Interviewer: The design is a nanobody against a putative CopG-family transcriptional regulator from Thermogladius, with each chain numbered sequentially.

Target: MKRRRFGISLPEELACELDRISREHGLDRSSVIATAVEKYVEGMSHYKNRHECLGVCIAVTEGEPNLRLEEFREVVVGYYHNHAKGLCLNIFVLRGDSNKVLELYYKLKKSSKKTVLVPLH

Starting design: QVQLVESGGGSVQAGGSLRLSCAASGSTGMIFMKAWFRQAPGKGREGVAVIVRGKKYADAVKGRFTISQDNAKNTLYLQMNSLKPEDTAMYYCAASKSGFVELDLFAPELYDYWGQGTQVTVSS

Co-folded model of the target and the binder:
């Protein structure tokens, strides 16, 4: 595997956290950074090419999500929710056009306390 | 909070047609699936048609009934053609804010919201 070397500059607090996490998990800093960059690149380019997407989206919202499921009917094959104390856990099972899946994800991300998209394909 | 109100029921001769409507109001944005059910006297509620990602029909009505919706009006429709006396029943609109397309979508227990029903009577 070809490796490329370069330096980076991080805010002090973040650098300290990186050092701590690396030590606690027995990892070198390059390995931690490579994993983080890989996850970031996946998130930025997962939907670079249009494709049939299979995945799960989990969103924590205050109350009912501010969206119309009808707009995403072509990609939402399952929806489950549970409400407690003004919070709603939403689980979307997704299959279909990746552009439409991404549209749903970003719409949820704008209005959610937490949003996780787990692409399976 | 979702309220469902059916209309368009009535009496018709066998071979005729009717179009049922179901107006939805309240917090309708997170409705996942919508369905028509029917209940004949002395029988349980049975599924007729479901709209979710796609459309699903009970075998007894395939080719004769069409489920559709108008998203702008929050209205669900059931076009019923080539009606038979055995289609005589109270027809109910139902909706759920949860589900999964691989379940038995004709199971009434999957639906949280129900209308009061509209009677359809098909005479010989």

How does it sit?

Designer: The binder's CDR3 runs along a target strand, Gly99 and Val101 pairing backbones with target Tyr79 and Val77. In CDR1, Met30 and Phe32 nestle against target Leu69 and Tyr79. Binder Lys97 and Glu102 form salt bridges with target Glu64 and Arg95. All structures and binding effects here are computed, not measured.

Interviewer: Binder Val101 also rests against target Val77. Does arginine in its place leave binding unchanged?

Designer: No, predicted binding goes down. The backbone bond survives, but arginine lies near target Arg95, probably causing repulsion. Valine stays.

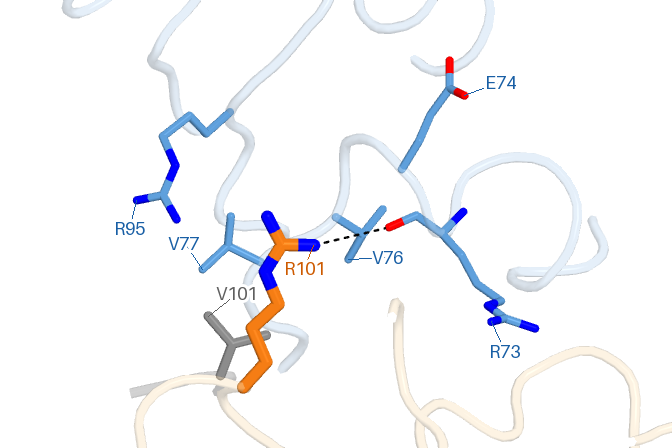
Arginine in place of Val101 near target Val77 and Arg95, with the old side chain gray, the new orange and the target blue. The close-ups each come from a single predicted structure, whose polar contacts are dashed; a bond that most other predictions lack is treated as absent in the text.

Interviewer: In CDR2, Arg53 hydrogen-bonds with target Arg73, Glu74 and Arg95. Is binding worse or better with asparagine?

Designer: Better, as modelled. Asparagine bonds to the backbone of target Arg73 and Glu74, and likely relieves repulsion from Arg95. This becomes the working design.

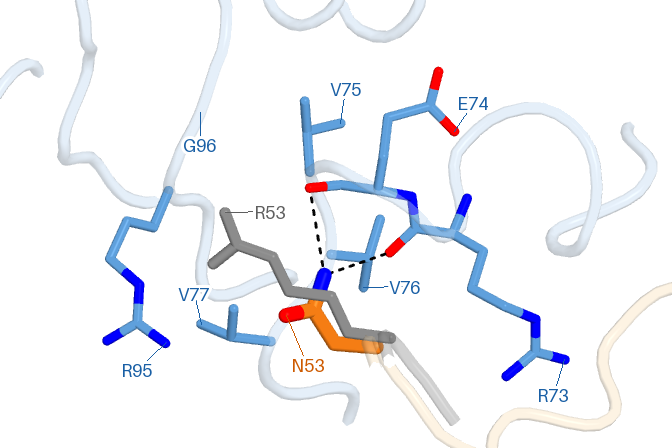
Asparagine in place of Arg53, with target Arg73, Glu74 and Arg95.

Interviewer: Take arginine in place of strand-pairing Gly99, and lysine in place of Glu102, partner of target Arg95. Tighter, looser or the same?

Designer: Far looser in prediction, with no reliable placement. Crowding at the strand or the reversed charge could be responsible.

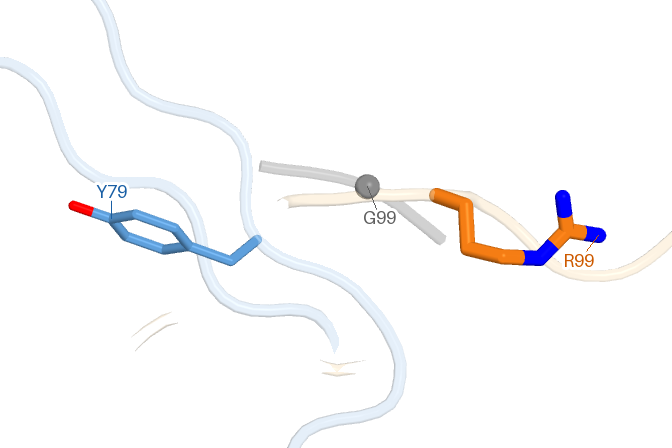
Arginine in place of Gly99, with target Tyr79.

Interviewer: Binder Phe32, Asn53 and Gly99 all meet that strand. Do tryptophan, phenylalanine and histidine, respectively, leave binding unchanged?

Designer: No, predicted binding drops sharply, and the pose is uncertain. These larger rings may not fit, though none can be blamed individually.

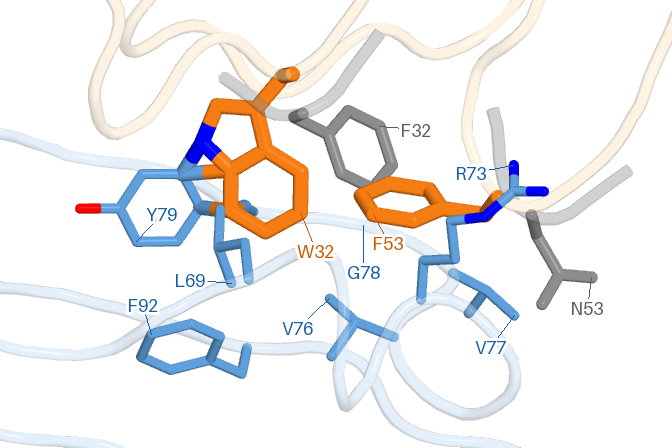
Tryptophan and phenylalanine in place of Phe32 and Asn53, with target Leu69 and Val77.

Interviewer: Binder Lys34 lies near target Arg73, and Lys97 bridges to target Glu64. Worse or better with tryptophan at 34 and aspartate at 97?

Designer: Much worse, by prediction, with no convincing complex. Aspartate plausibly turns attraction into repulsion, and tryptophan's bulk may contribute.

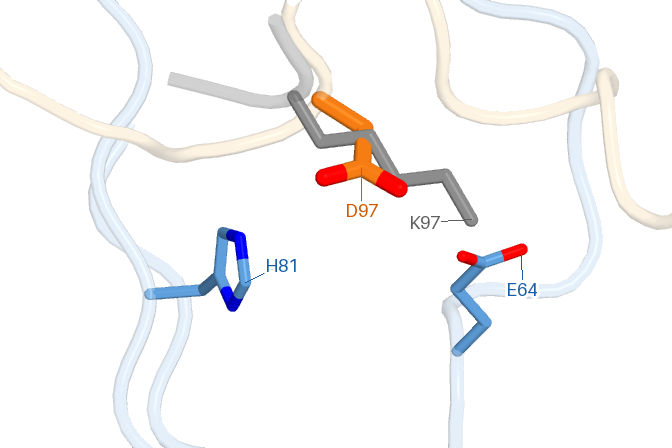
Aspartate in place of Lys97, overlaid on the earlier pose, with target Glu64 and His81.

Interviewer: Next come glutamate in place of Ser27, which grazes target Glu64, tyrosine in place of Phe32, against target Leu69, and glycine in place of Ser98, which skims target Tyr80. Your verdict?

Designer: Looser, as computed. Tyrosine hydrogen-bonds to the target backbone, but binder Glu27 sits near the like-charged Glu64, and binder Glu102 loses its salt bridge. Those costs may outweigh the gain.

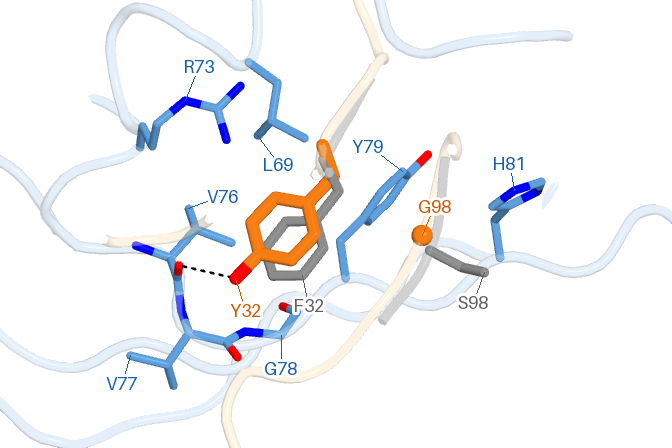
Tyrosine and glycine in place of Phe32 and Ser98, with target Val76 through Tyr79.

Interviewer: Does binding stay unchanged with arginine in place of Lys34, near target Arg73, and tyrosine in place of Val101, on target Val77?

Designer: No, it is predicted to fall. Arginine gains a salt bridge to target Glu70 and tyrosine keeps valine's contacts, but links to target Arg68 and Arg95 disappear, perhaps a poor trade.

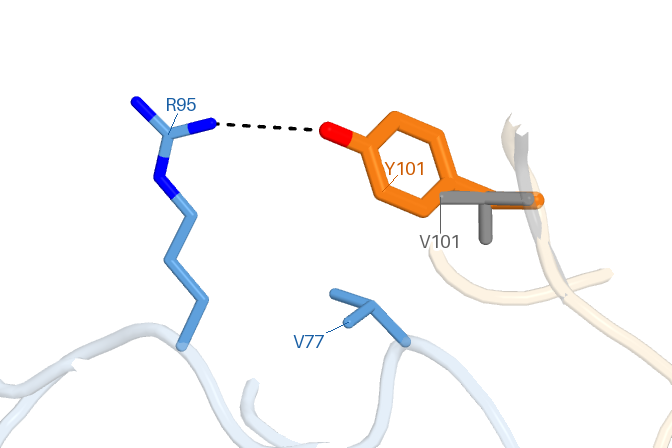
Tyrosine in place of Val101, with target Val77 and Arg95.

Interviewer: Along the target strand, is binding worse or better with tyrosine, alanine and isoleucine in place of binder Phe32, Ser98 and Val101?

Designer: Far worse in the model. The swaps look conservative, and without a trustworthy pose, contacts cannot explain the drop.

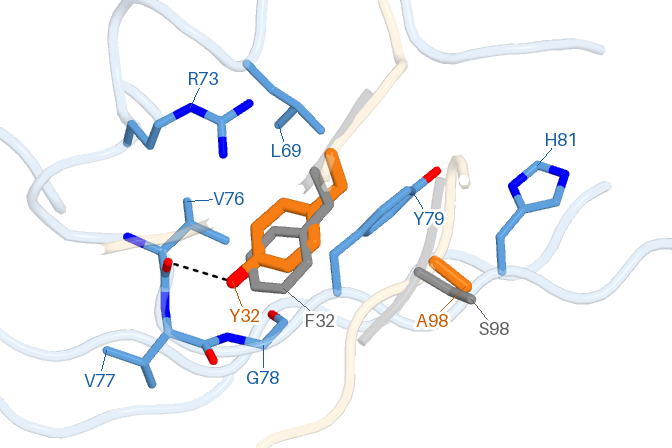
Tyrosine and alanine in place of Phe32 and Ser98, with target Leu69, Tyr79 and His81.

Interviewer: In CDR1, Thr28 brushes target Arg68, and Ile31 brushes target Leu69 and Arg73. With asparagine and histidine, respectively: tighter, looser or the same?

Designer: Much looser is the prediction, with no settled arrangement. The original branched side chains may help shape the loop.

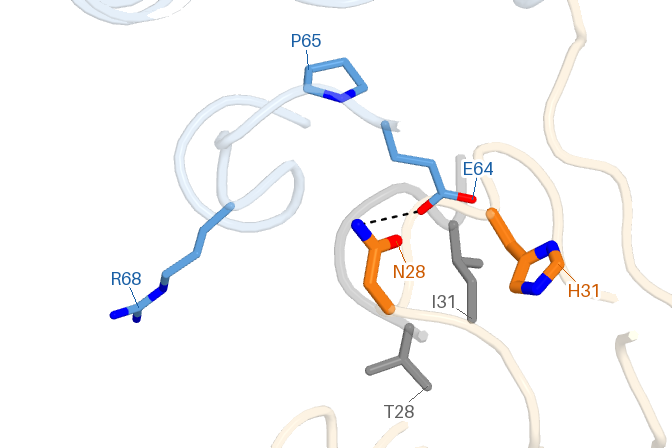
Asparagine and histidine in place of Thr28 and Ile31, with target Glu64, Pro65 and Arg68.

Interviewer: Binder Ser98 only skims target Tyr79, Tyr80 and His81. Does glutamate there, alone, leave binding unchanged?

Designer: No, expected binding falls steeply, and no dependable pose emerges. Serine's small, polar side chain may support the loop beside the strand pairing.

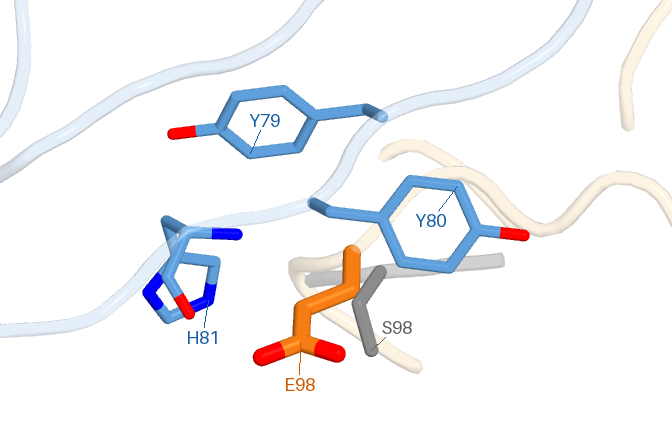
Glutamate in place of Ser98, overlaid on the earlier pose, with target Tyr79 through His81.

Interviewer: Binder Phe100 lies against target Val77, Gly78 and Tyr80. Worse or better with tyrosine?

Designer: Neither; predicted binding is about the same. The ring leaves Tyr80 but still covers Val77 and Gly78, so the hydroxyl seems to add little. The working design keeps phenylalanine.

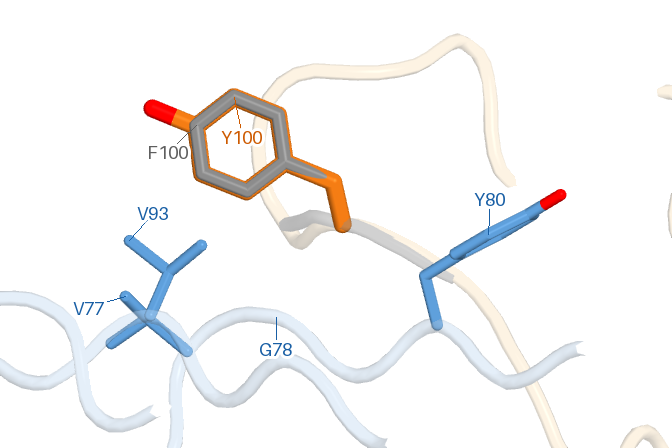
Tyrosine in place of Phe100, with target Val77, Gly78 and Tyr80.

Interviewer: Your verdict on phenylalanine in place of Ser27, beside target Glu64, with alanine in place of Val101, on target Val77?

Designer: Looser, as modelled. Alanine keeps the strand contacts, while phenylalanine finds no lasting partner. Binder Gly29 and Phe32 lose hold of target Leu69, suggesting that CDR1 shifts.

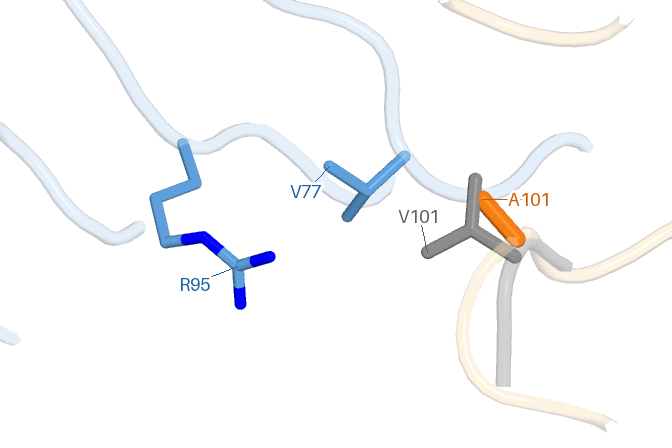
Alanine in place of Val101, with target Val77 and Arg95.

Interviewer: This step puts glutamate in place of Thr28, near target Arg68, and tyrosine in place of Phe100, on the target strand. Is binding unchanged?

Designer: No, computed binding goes down. Glutamate makes no stable contact, binder Gly29 loses its backbone bond, and Met30 loses some packing. Tyrosine alone is roughly neutral, so suspicion falls on glutamate.

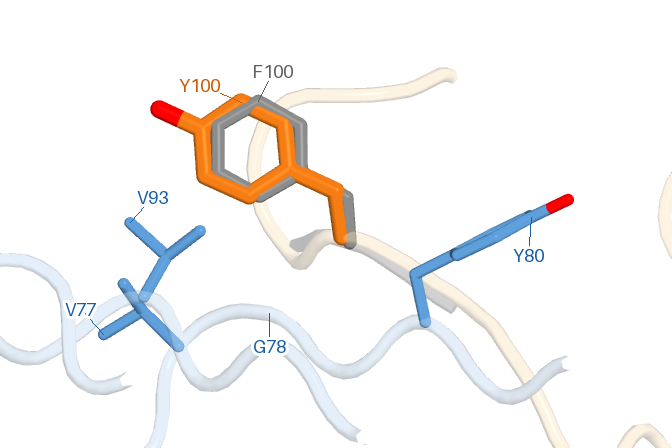
Tyrosine in place of Phe100, with target Val77, Tyr80 and Val93.

Interviewer: Binder Met30 nests among target Pro65, Leu67, Leu69, Tyr79 and Phe92. Worse or better with tyrosine there, plus phenylalanine in place of Ser98, beside target Tyr80?

Designer: Far worse, by prediction, with no credible fit. A rigid ring may not suit methionine's niche, but the other swap could equally be responsible.

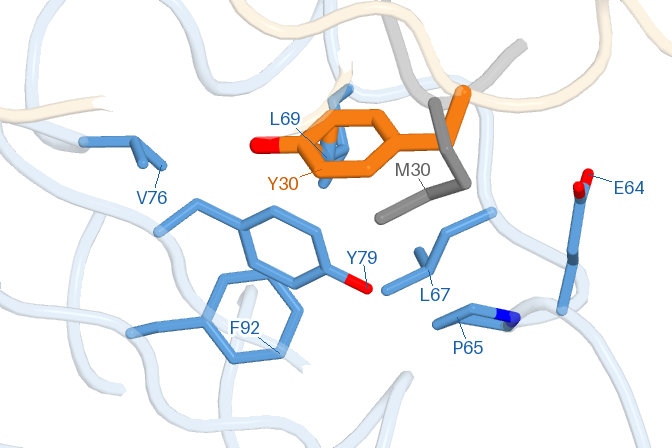
Tyrosine in place of Met30, with target Leu67, Leu69 and Phe92.

Interviewer: Binder Asn53 bonds to the backbone of target Arg73 and Glu74. With isoleucine: tighter, looser or the same?

Designer: Looser in prediction. Isoleucine touches target Leu69, Glu70, Arg73 and Val76, but its side chain cannot hydrogen-bond, and packing apparently fails to compensate.

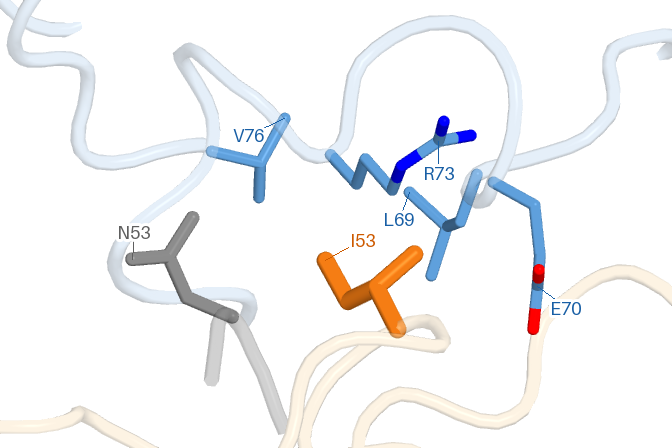
Isoleucine in place of Asn53, the old binder overlaid on the new pose, with target Leu69 and Arg73.

Interviewer: Binder Gly29 pairs backbones with target Leu69. In CDR3, Leu103 grazes target Tyr80, and Leu110 has no regular partner. Do threonine, arginine and glutamate, respectively, leave binding unchanged?

Designer: No, predicted binding goes up, and all three join the working design. Their contacts are essentially unchanged and don't explain the gain. Threonine might stiffen the loop, but no swap is isolated.

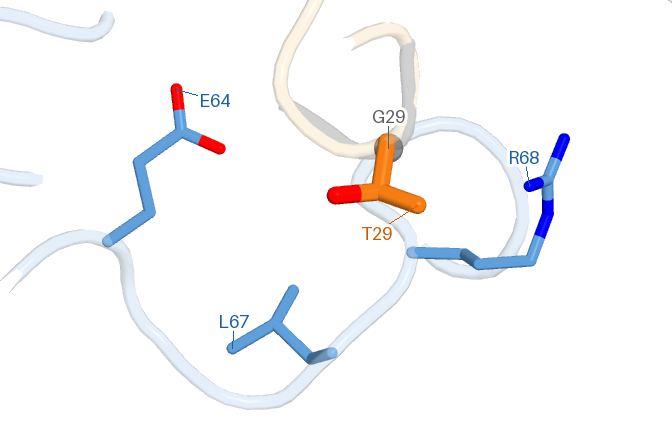
Threonine in place of Gly29, with target Glu64, Leu67 and Arg68.

Interviewer: Binder Phe32 presses on target Leu69 and Val76 through Tyr79, while Met33 makes no consistent contact. Worse or better with methionine at 32 and leucine at 33?

Designer: Better, as modelled, and both are kept. Met32 covers the same patch, and its backbone and binder Ile31's bond to target Arg73, although bonds to target Arg68, His81 and Arg95 are lost. A flexible chain may fit more comfortably, or leucine may help from within.

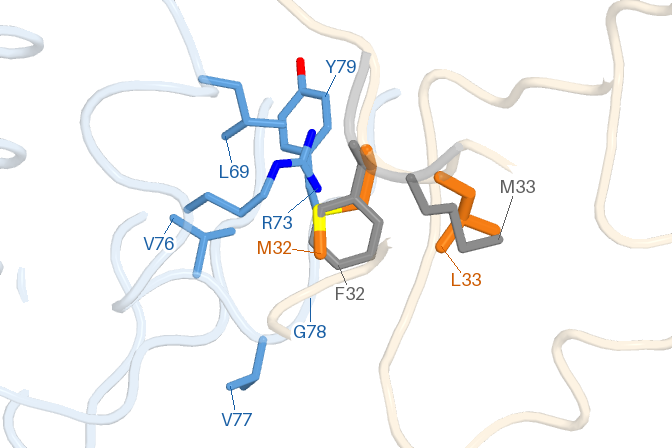
Methionine and leucine in place of Phe32 and Met33, with target Leu69, Arg73 and Tyr79.

Interviewer: Which design is best overall?

Designer: This one, predicted to bind far better than the start, with a confident interface. It carries Thr29, Met32, Leu33, Asn53, Arg103 and Glu110.

Final design: QVQLVESGGGSVQAGGSLRLSCAASGSTTMIMLKAWFRQAPGKGREGVAVIVNGKKYADAVKGRFTISQDNAKNTLYLQMNSLKPEDTAMYYCAASKSGFVERDLFAPEEYDYWGQGTQVTVSS

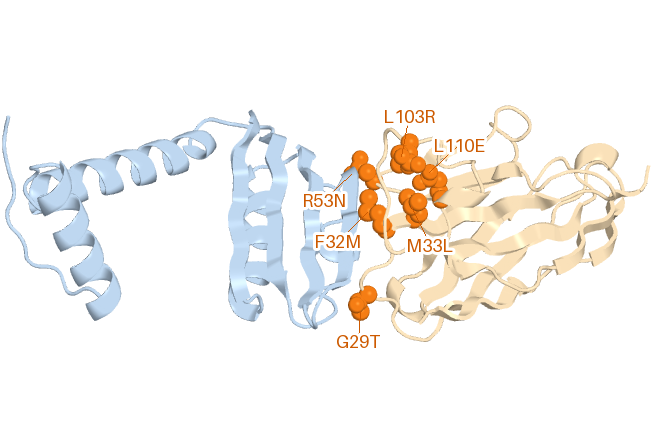
The final complex, target pale blue and binder pale orange, with changed side chains as orange spheres.

Interviewer: What does this target want from a binder?

Designer: The predictions favor backbone pairing from binder positions 29, 99 and 101 to target Leu69, Tyr79 and Val77, with flexible hydrophobic side chains at 30 and 32 covering the patch around target Leu69 and Tyr79. At binder position 53 they favor a compact, neutral hydrogen-bonder. In CDR3, they support keeping Lys97 opposite target Glu64, then serine, glycine, an aromatic ring and valine.

They disfavor arginine at 53 or 101, near target Arg95, hydrophobic residues at 53, and glutamate at 98. Larger aromatics at 30 or 32 and substitutions at 28 or 99 also look risky, though that evidence comes only from combined swaps.